Mutations in a nanobody designed against a TerD family protein

The target is a TerD family protein from Actinomycetes: MSTINMTKGSAPARMTKSSSIRVRCWWDSRTDYDLYALVVYTDGRVETVATFPAEGVPAQLATADGAVKHLGDVGRQTVGIAEEIIEIALDDAIRAVIPVAYSAQSNGTGSFFEYRVSMELDNGLGDRVVITAENANNNSRIYTCVPGMLENTPDGVNVHALEHYSKPRSENRPLVSLARRGLMKKAEVVTIDMDAGPRNAYK

The starting nanobody, numbered sequentially along its chain: QVQLQESGGGLVQAGGSLRLSCAASGNTFSDLIVGWYRQAPGKEREFVAGILLDVAVYADSVKGRFTISRDNAKNTVYLQMNSLKPEDTAVYYCAARRSGSDTYYWGQGTQVTVSS

Structure prediction before any mutation:
Amino acid sequence: MSTINMTKGSAPARMTKSSSIRVRCWWDSRTDYDLYALVVYTDGRVETVATFPAEGVPAQLATADGAVKHLGDVGRQTVGIAEEIIEIALDDAIRAVIPVAYSAQSNGTGSFFEYRVSMELDNGLGDRVVITAENANNNSRIYTCVPGMLENTPDGVNVHALEHYSKPRSENRPLVSLARRGLMKKAEVVTIDMDAGPRNAYK
Amino acid sequence: QVQLQESGGGLVQAGGSLRLSCAASGNTFSDLIVGWYRQAPGKEREFVAGILLDVAVYADSVKGRFTISRDNAKNTVYLQMNSLKPEDTAVYYCAARRSGSDTYYWGQGTQVTVSS
Repeated sequence: MSTINMTKGSAPARMTKSSSIRVRCWWDSRTDYDLYALVVYTDGRVETVATFPAEGVPAQLATADGAVKHLGDVGRQTVGIAEEIIEIALDDAIRAVIPVAYSAQSNGTGSFFEYRVSMELDNGLGDRVVITAENANNNSRIYTCVPGMLENTPDGVNVHALEHYSKPRSENRPLVSLARRGLMKKAEVVTIDMDAGPRNAYK
Repeated sequence: QVQLQESGGGLVQAGGSLRLSCAASGNTFSDLIVGWYRQAPGKEREFVAGILLDVAVYADSVKGRFTISRDNAKNTVYLQMNSLKPEDTAVYYCAARRSGSDTYYWGQGTQVTVSS
């Protein structure tokens, strides 16, 4: 039983594979963040699990097969610490899950650092990984953070501490893909381009 | 069910310090989001500080003066209150909820009185 606290620059943490992983994001409830997930499949398809739409991407609370799902508004009706939760029934079709924390443009009153945005992954078997935005720029115009990535590998689950941030004032979601890299393009790598995805349509 | 017991309140002079304790029942204390709230006479209950795992959040009025911490071995959350002011006078309540639940558990409160 262990909790690993990660920041940007940490070596990836290994978690025991589980068909039930909970991703929890929490923050200071004086402001409003949203958690969504980009799900990368081994065949290169990408699905989005989000409570709100982007241009050309409707809101949906779960992947088509229900493997990754957002718990909606549970935990948001609070004073102090607010949270959102995504549950993952991990299977071999999923290559990676990339949780994304988003501050609606209308909130613009603080930053990921000021509101203590944190992310935890819990495999339900006693492994926990926590990523806190300790290296966040204190800039209220940065609306999107990818704290980390859950990567499904043959030997286990690798959790990467990324702390990737959008450009200031950008409403664009990350664009994720499965790309071939390495000698003779034999390695498949999940890539994240923070500002290259569709524009959020929050409302 | 979760039961919460506050202690450590009392009378203190302005500029002084107090430490409040909140002891919680249960073996899974580390899964609790625990907070301190306060209510002065004639006022609404207001958030003071909260903690989940090792991440703490504070109301602006207490930042830099109050520190929340937890001791999982003792199932206890502490609120260290320094540089106390008369406007900190209130009944202080410990509250908790489990992650993924909107149900709060409340203690009975402890009085803190800061005299001029």

All structures and effects on binding described here are computed estimates, and none has been tested by experiment.

Introducing Ile33→Leu into the binder's CDR1 decreases its predicted affinity for the target. In the parent, the best design so far, Ile33 packs against Ile81 on a target strand. The candidate cannot be placed reliably on the target, so its new contacts are unknown. Leucine is just as large and hydrophobic but branches farther from the backbone, which suggests that shape matters here. The parent is kept.

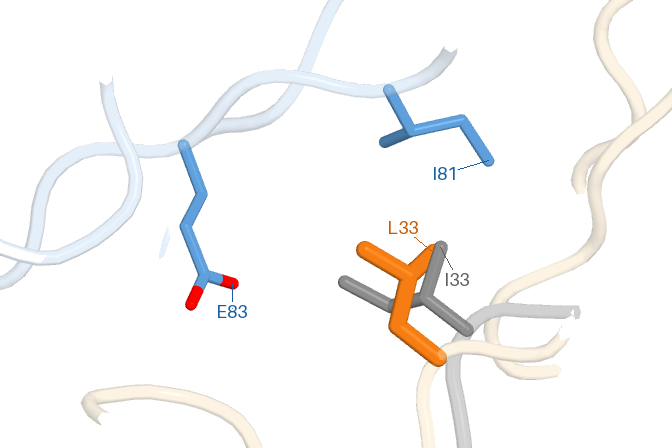
Ile33→Leu beside target Ile81 and Glu83, with the old side chain in gray, the new one in orange and target residues in blue. The close-ups each come from a single predicted structure, whose polar contacts are dashed; the description keeps to bonds found in a majority of the models.

For the Gly100→His variant, the interface is predicted to bind worse. Gly100, in CDR3, hydrogen bonds through its backbone to target Glu83, whereas the histidine candidate has no dependable binding geometry. Glycine takes little room and allows backbone angles that other residues resist, and either property may help that bond form. Gly100 stays.

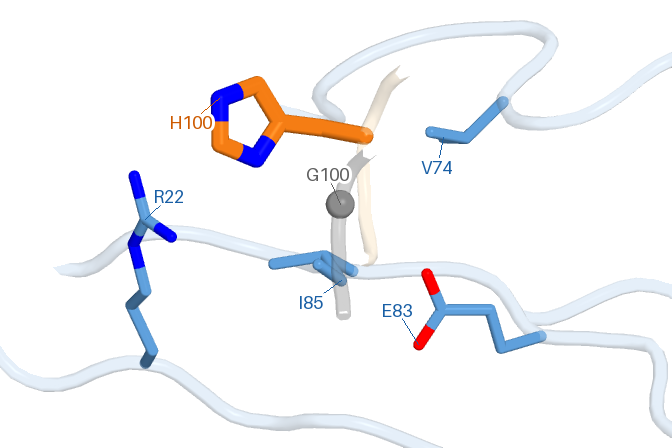
Gly100→His with target Arg22, Val74, Glu83 and Ile85.

The Ile33→Thr variant's predicted affinity decreases sharply. The parent's packing on target Ile81 gives way to an uncertain placement of the whole binder. Threonine keeps the branching of isoleucine but is shorter and more polar. Read alongside the leucine result, this suggests that the position needs both the shape and the nonpolar bulk of isoleucine, which is retained.

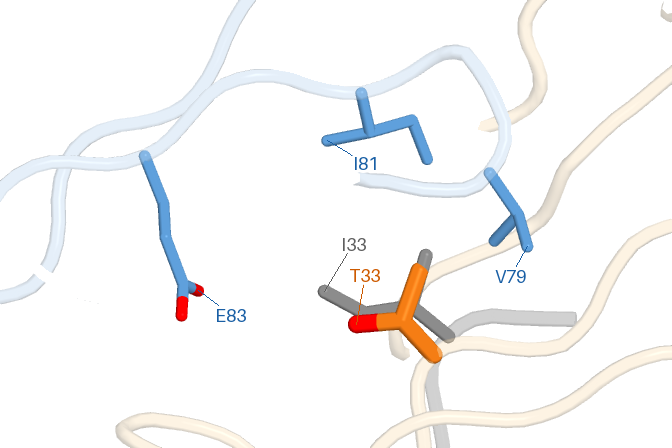
Ile33→Thr with target Val79, Ile81 and Glu83.

In comparison to the parent, the binder carrying Ser99→Leu shows a predicted loss of affinity. Ser99, in CDR3, rests against target Arg24 and hydrogen bonds to both Arg24 and Glu83. The candidate settles into no clear arrangement with the target. Leucine has no hydroxyl to offer these charged side chains and may be too bulky for the space beside them. The mutation is dropped.

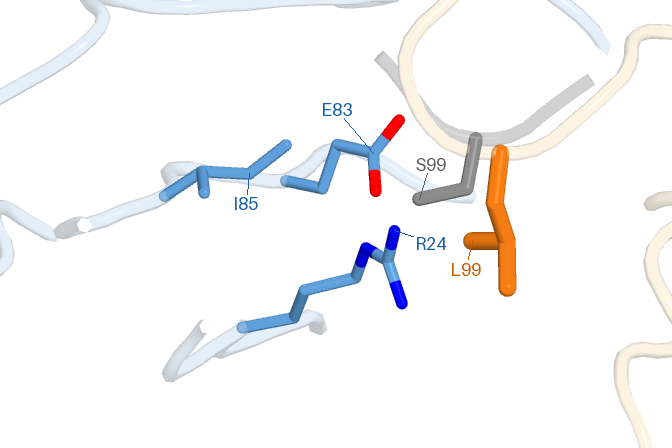
Ser99→Leu with target Arg24, Glu83 and Ile85.

Introducing Arg97→His into CDR3 greatly decreases the predicted affinity. Arg97 forms a salt bridge with target Glu83, hydrogen bonds to the backbone of Gly75 and Ile81, and packs on Gly75 and Thr78, linking a target loop to the neighboring strand. With histidine, the modeled complex is too uncertain to interpret. A shorter, mostly uncharged side chain probably cannot span the same partners, and Arg97 remains.

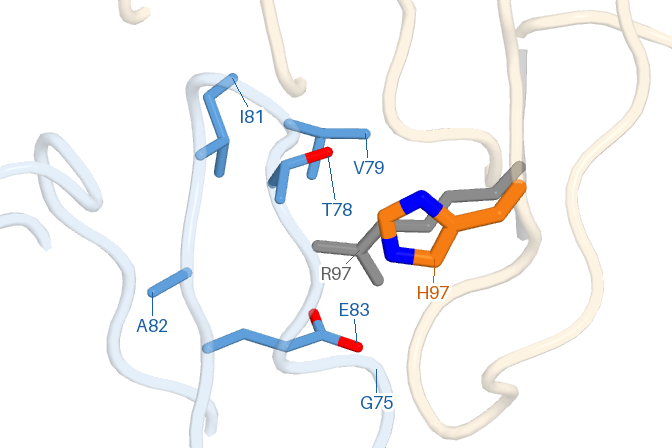
Arg97→His with target Gly75, Thr78, Val79, Ile81 and Glu83.

For the Asp102→Asn variant, the interface is predicted to bind better. This CDR3 position hydrogen bonds to the backbone of target Gly75 both before and after the mutation. The differences appear nearby: the binder's framework Tyr37 moves its hydrogen bond from the backbone of target Val79 to that of Thr78, while the binder's Tyr104 gains a bond to the Thr78 backbone and packs on Val79. A neutral amide, which can donate as well as accept hydrogen bonds, may suit the exposed loop backbone better than a carboxylate, although the local contact alone does not explain the gain. This candidate becomes the parent.

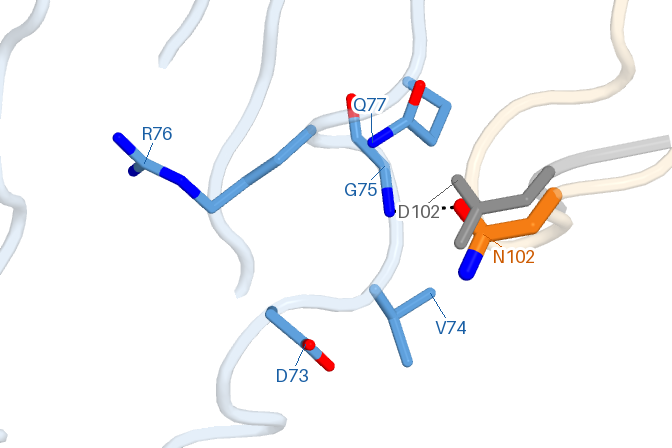
Asp102→Asn beside the target loop from Asp73 to Gln77.

The Val57→Ser variant's predicted affinity decreases. In the new parent, Val57 of CDR2 packs against target Asp28, Gly80 and Ile81. Where the serine candidate sits on the target is unresolved. Serine offers much less nonpolar surface, so a loss of packing is a plausible cause. Val57 is kept.

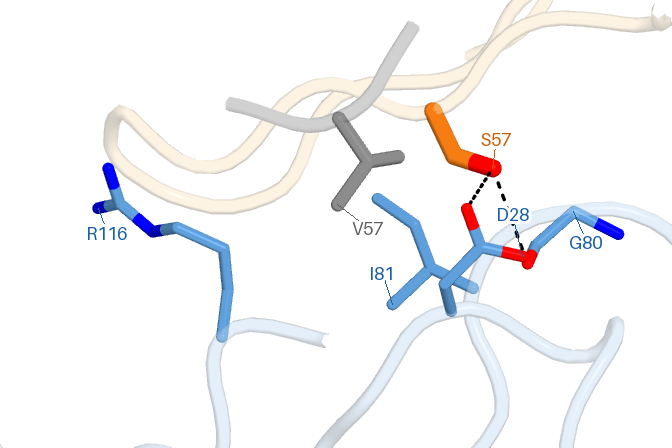
Val57→Ser with target Asp28, Gly80, Ile81 and Arg116.

In comparison to the parent, the binder carrying Asp31→Thr shows essentially no change in predicted affinity. Asp31, in CDR1, forms a salt bridge with target Arg128 in the starting design, but only grazes it in the current parent. Threonine is similarly peripheral. The negative charge therefore seems to contribute little, and the parent stands.

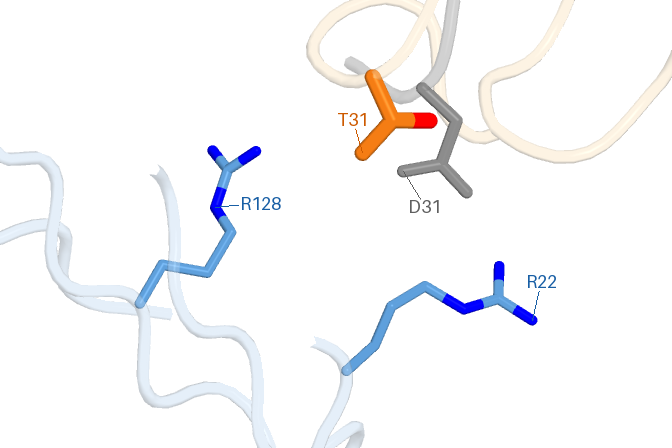
Asp31→Thr with target Arg22 and Arg128.

Introducing Ser99→Lys into the binder greatly decreases its predicted affinity. The serine hydrogen bonds to target Arg24 and Glu83 are again at stake, and no trustworthy complex emerges. Lysine could in principle pair with Glu83, but it would also bring a long, positive side chain close to Arg24. Crowding would account for both the leucine and lysine results, with repulsion possibly adding to the loss here. The mutation is not carried forward.

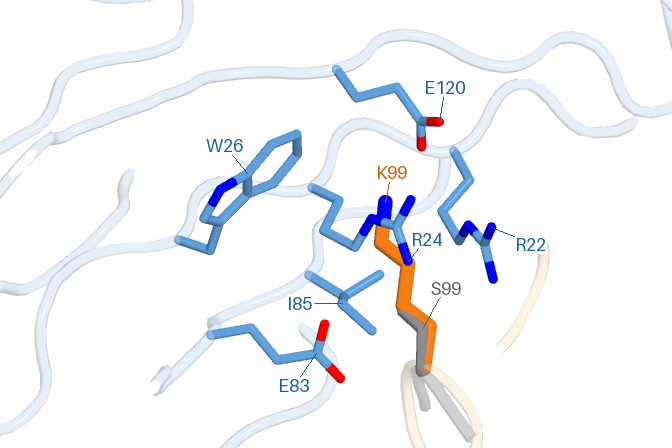
Ser99→Lys, with the variant laid onto the parent's pose, among target Arg22, Arg24, Trp26, Glu83, Ile85 and Glu120.

For the Ala95→Phe variant, the interface is predicted to bind much worse. Ala95, at the base of CDR3, makes only glancing contact with target Val79, and the phenylalanine candidate lacks a well-defined position on the target. A light contact need not mean there is spare room. The binder's Tyr37, Phe47 and Tyr104 already pack on Val79, so another ring may crowd it out. Ala95 stays.

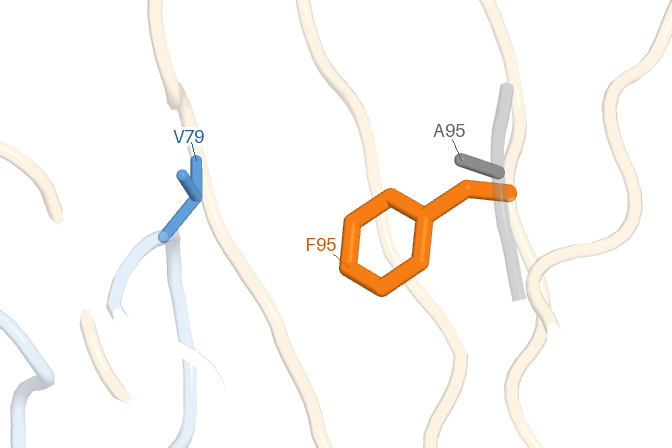
Ala95→Phe beside target Val79.

The Leu52→Tyr + Ser99→Thr variant's predicted affinity increases. In CDR2, Leu52 packs on target Arg24, Trp26 and Ile81, while Tyr52 keeps the Trp26 contact and adds a hydrogen bond to Glu120. At binder position 99, threonine packs against target Arg24 and Glu83 in place of the serine hydrogen bonds. The binder's Asp31 also recovers its salt bridge with target Arg128. Tyrosine plausibly suits a surface where an aromatic residue lies beside an acidic one, and threonine stays compact, but neither mutation is tested alone, so the gain belongs to the pair. Both enter the parent.

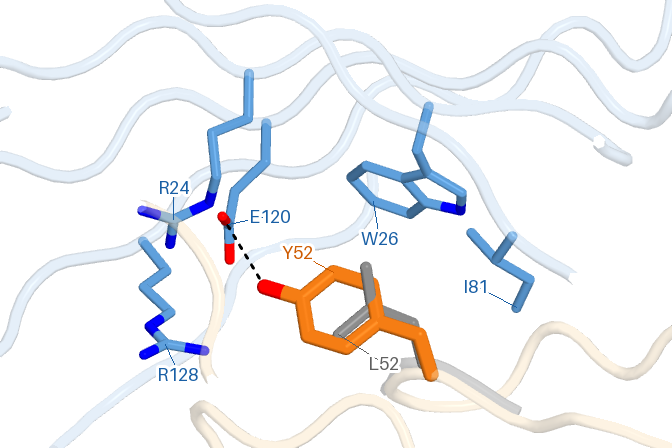
Leu52→Tyr with target Arg24, Trp26, Ile81, Glu120 and Arg128.

In comparison to the parent, the binder carrying Val34→Ile + Val57→Pro shows about the same predicted affinity. Position 34, in CDR1, just brushes target Val79 with either side chain. Pro57 packs on target Asp28, Gly80 and Ile81 as valine does, which fits the idea that this spot favors a compact nonpolar residue. The binder's Asp54 gains hydrogen bonds to target Trp26 and Ser118 and a salt bridge with Arg116, yet these bring no net benefit, for reasons the contacts do not reveal. Neither mutation is adopted.

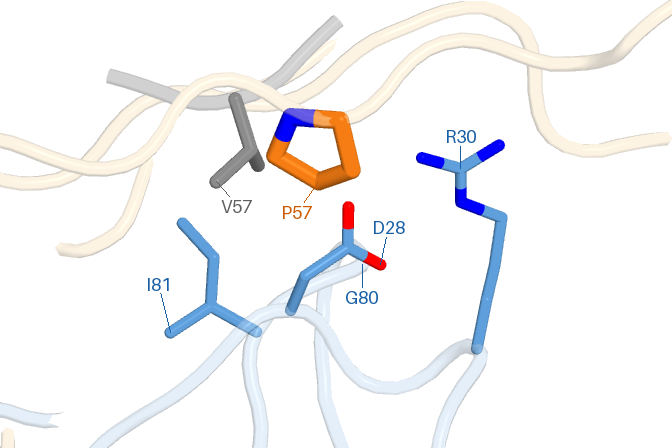
Val57→Pro with target Asp28, Arg30, Gly80 and Ile81.

Introducing Ile51→Tyr + Thr99→Glu into the binder greatly decreases its predicted affinity. Position 51, in CDR2, has only marginal contact with target Ile81 before and after. Glu99 still packs on target Arg24 and forms salt bridges with Arg24 and Arg128, but it gives up the packing on Glu83 and comes close to the like charges of Glu120 and Asp122. The binder's Val57 also loses contact with target Gly80. Repulsion on this mixed-charge surface may outweigh the salt bridges, or the larger Tyr51 may disturb CDR2, and the two effects cannot be separated. The parent is unchanged.

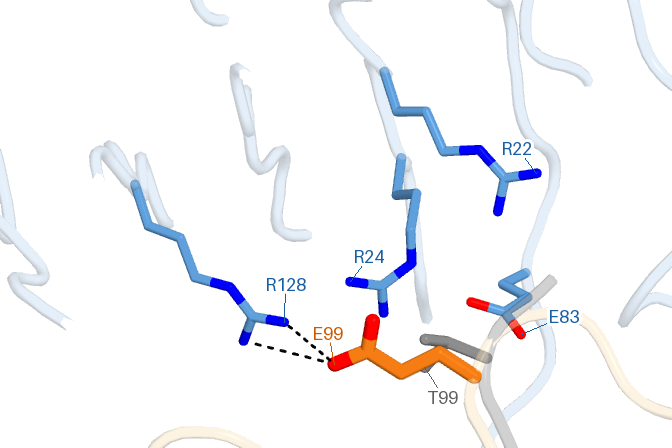
Thr99→Glu with target Arg22, Arg24, Glu83 and Arg128.

For the Arg97→Lys + Gly100→Met variant, the interface is predicted to bind much worse. In this parent, Arg97 packs on target Gly75, hydrogen bonds to the backbone of Gln77 and Ile81, and pairs with Glu83, which also receives the backbone bond from the binder's Gly100. The candidate gives no credible docked structure. Lysine keeps the charge but lacks arginine's broad hydrogen-bonding head, while methionine adds bulk where histidine is already unfavorable. Either could be responsible, and both are discarded.

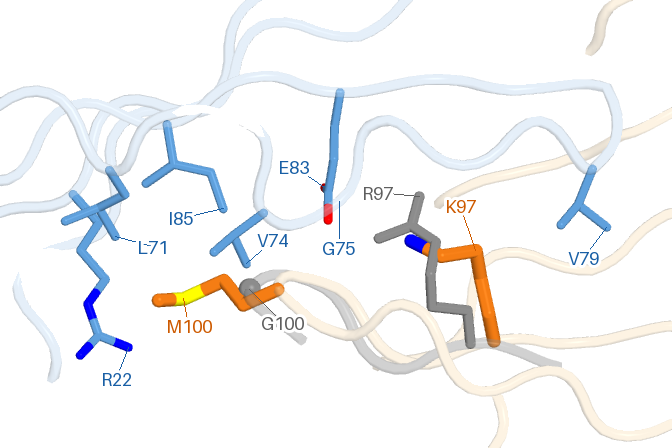
Arg97→Lys + Gly100→Met with target Arg22, Val74, Gly75, Val79, Glu83 and Ile85.

The Arg97→Met variant's predicted affinity decreases. Met97 packs on target Gly75 and Thr78, but the salt bridge with Glu83 and the hydrogen bonds to the Gln77 and Ile81 backbone disappear. The binder's Tyr104 also stops packing on target Val79. A long, flexible chain appears to preserve some of the fit, perhaps explaining why the loss is smaller than with histidine, but it cannot replace the polar contacts. Arg97 is retained.

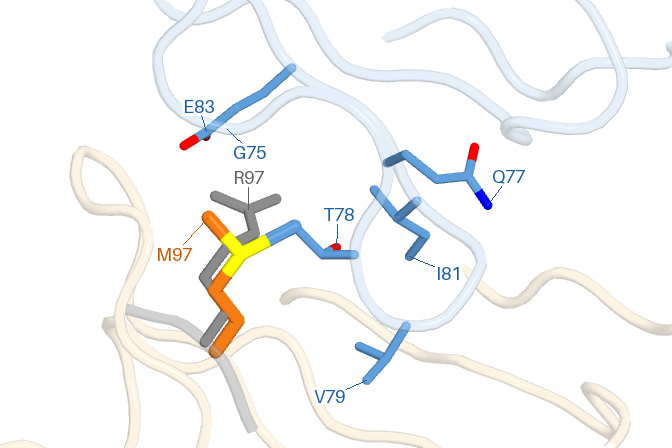
Arg97→Met with target Gly75, Gln77, Thr78, Val79, Ile81 and Glu83.

In comparison to the parent, the binder carrying Asp31→Tyr shows a large predicted gain in affinity. Asp31 forms a salt bridge with target Arg128 but lies near the like charge of Asp122. Tyr31 instead packs against Arg24, Asp122 and Arg128 and hydrogen bonds to Asp122. Around it, the binder's Ser30 and Tyr52 gain hydrogen bonds to target Arg128, and Thr99 gains one to Arg24. Since threonine also removes the charge without a benefit, albeit in an earlier parent, the gain probably comes from the ring's reach and its packing against the arginines, together with its hydroxyl. This candidate becomes the parent.

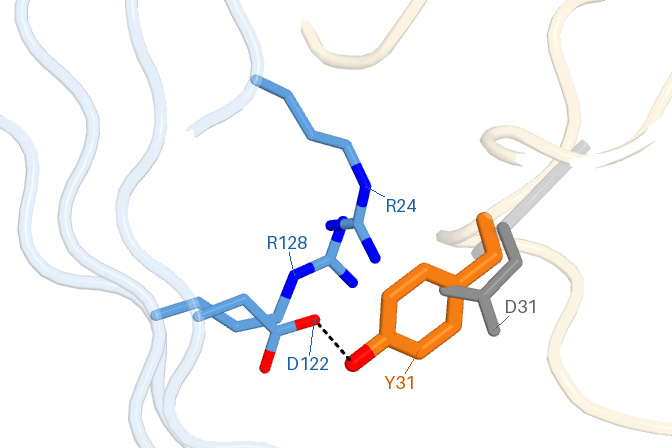
Asp31→Tyr with target Arg24, Asp122 and Arg128.

Introducing Tyr104→Glu into CDR3 leaves the predicted affinity essentially unchanged. Tyr104 packs along target Gln77, Thr78 and Val79 and hydrogen bonds to the backbone of Gln77 and Thr78, whereas Glu104 keeps only the packing on Thr78. Elsewhere, the binder's Ile33 gains packing on target Val79, Tyr37 bonds to the Val79 backbone, and Val57 trades its contact with Gly80 for one with Arg116. These adjustments may compensate for the missing ring. The parent keeps Tyr104.

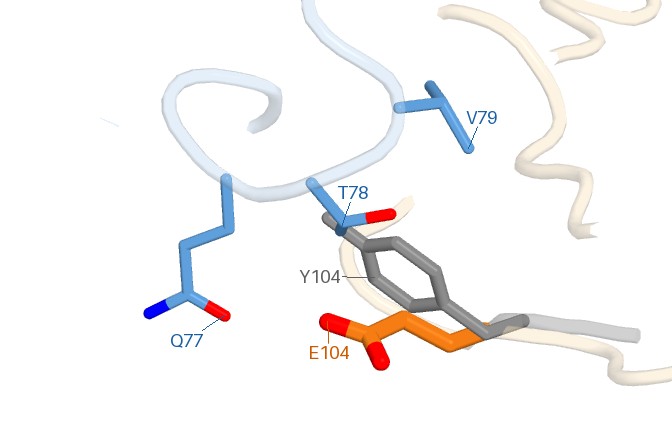
Tyr104→Glu with target Gln77, Thr78 and Val79.

The best design carries Asp31→Tyr + Leu52→Tyr + Ser99→Thr + Asp102→Asn. It has a confidently modeled interface and is predicted to bind far better than the starting nanobody: QVQLQESGGGLVQAGGSLRLSCAASGNTFSYLIVGWYRQAPGKEREFVAGIYLDVAVYADSVKGRFTISRDNAKNTVYLQMNSLKPEDTAVYYCAARRTGSNTYYWGQGTQVTVSS

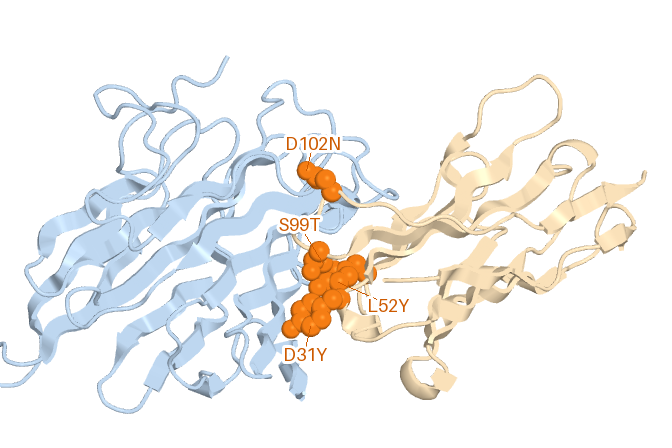
The whole final complex, with the target in pale blue, the binder in pale orange and the side chains that differ from the start as orange spheres.

Against this target, the predictions favor a binder that holds the loop from Gly75 to Gly80 and covers the adjoining strands. In the binder's CDR3, they favor arginine at 97 to link the target backbone with Glu83, glycine at 100 for its backbone bond to Glu83, and neutral asparagine at 102 beside Gly75. Around target Val79, Gly80 and Ile81, they favor closely fitted nonpolar side chains: isoleucine at binder position 33, a compact residue such as valine at 57, and a small one at 95. The framework's Tyr37 and Phe47 add packing there and Asp60 pairs with target Arg30, although these binder positions are not varied. Binder position 104 tolerates glutamate despite the tyrosine's extensive contacts.

On the charged strand surface formed by target Arg24, Glu120, Asp122 and Arg128, the predictions favor neutral side chains that can both pack and hydrogen bond. Tyrosine at binder position 31 is the clearest case. Tyrosine at 52, lying against target Trp26, and threonine at 99 are supported as a pair. The changes to avoid are added bulk at binder positions 95 and 100, long or charged side chains at 99, altered shape at 33, lost nonpolar surface at 33 or 57, and replacement of Arg97.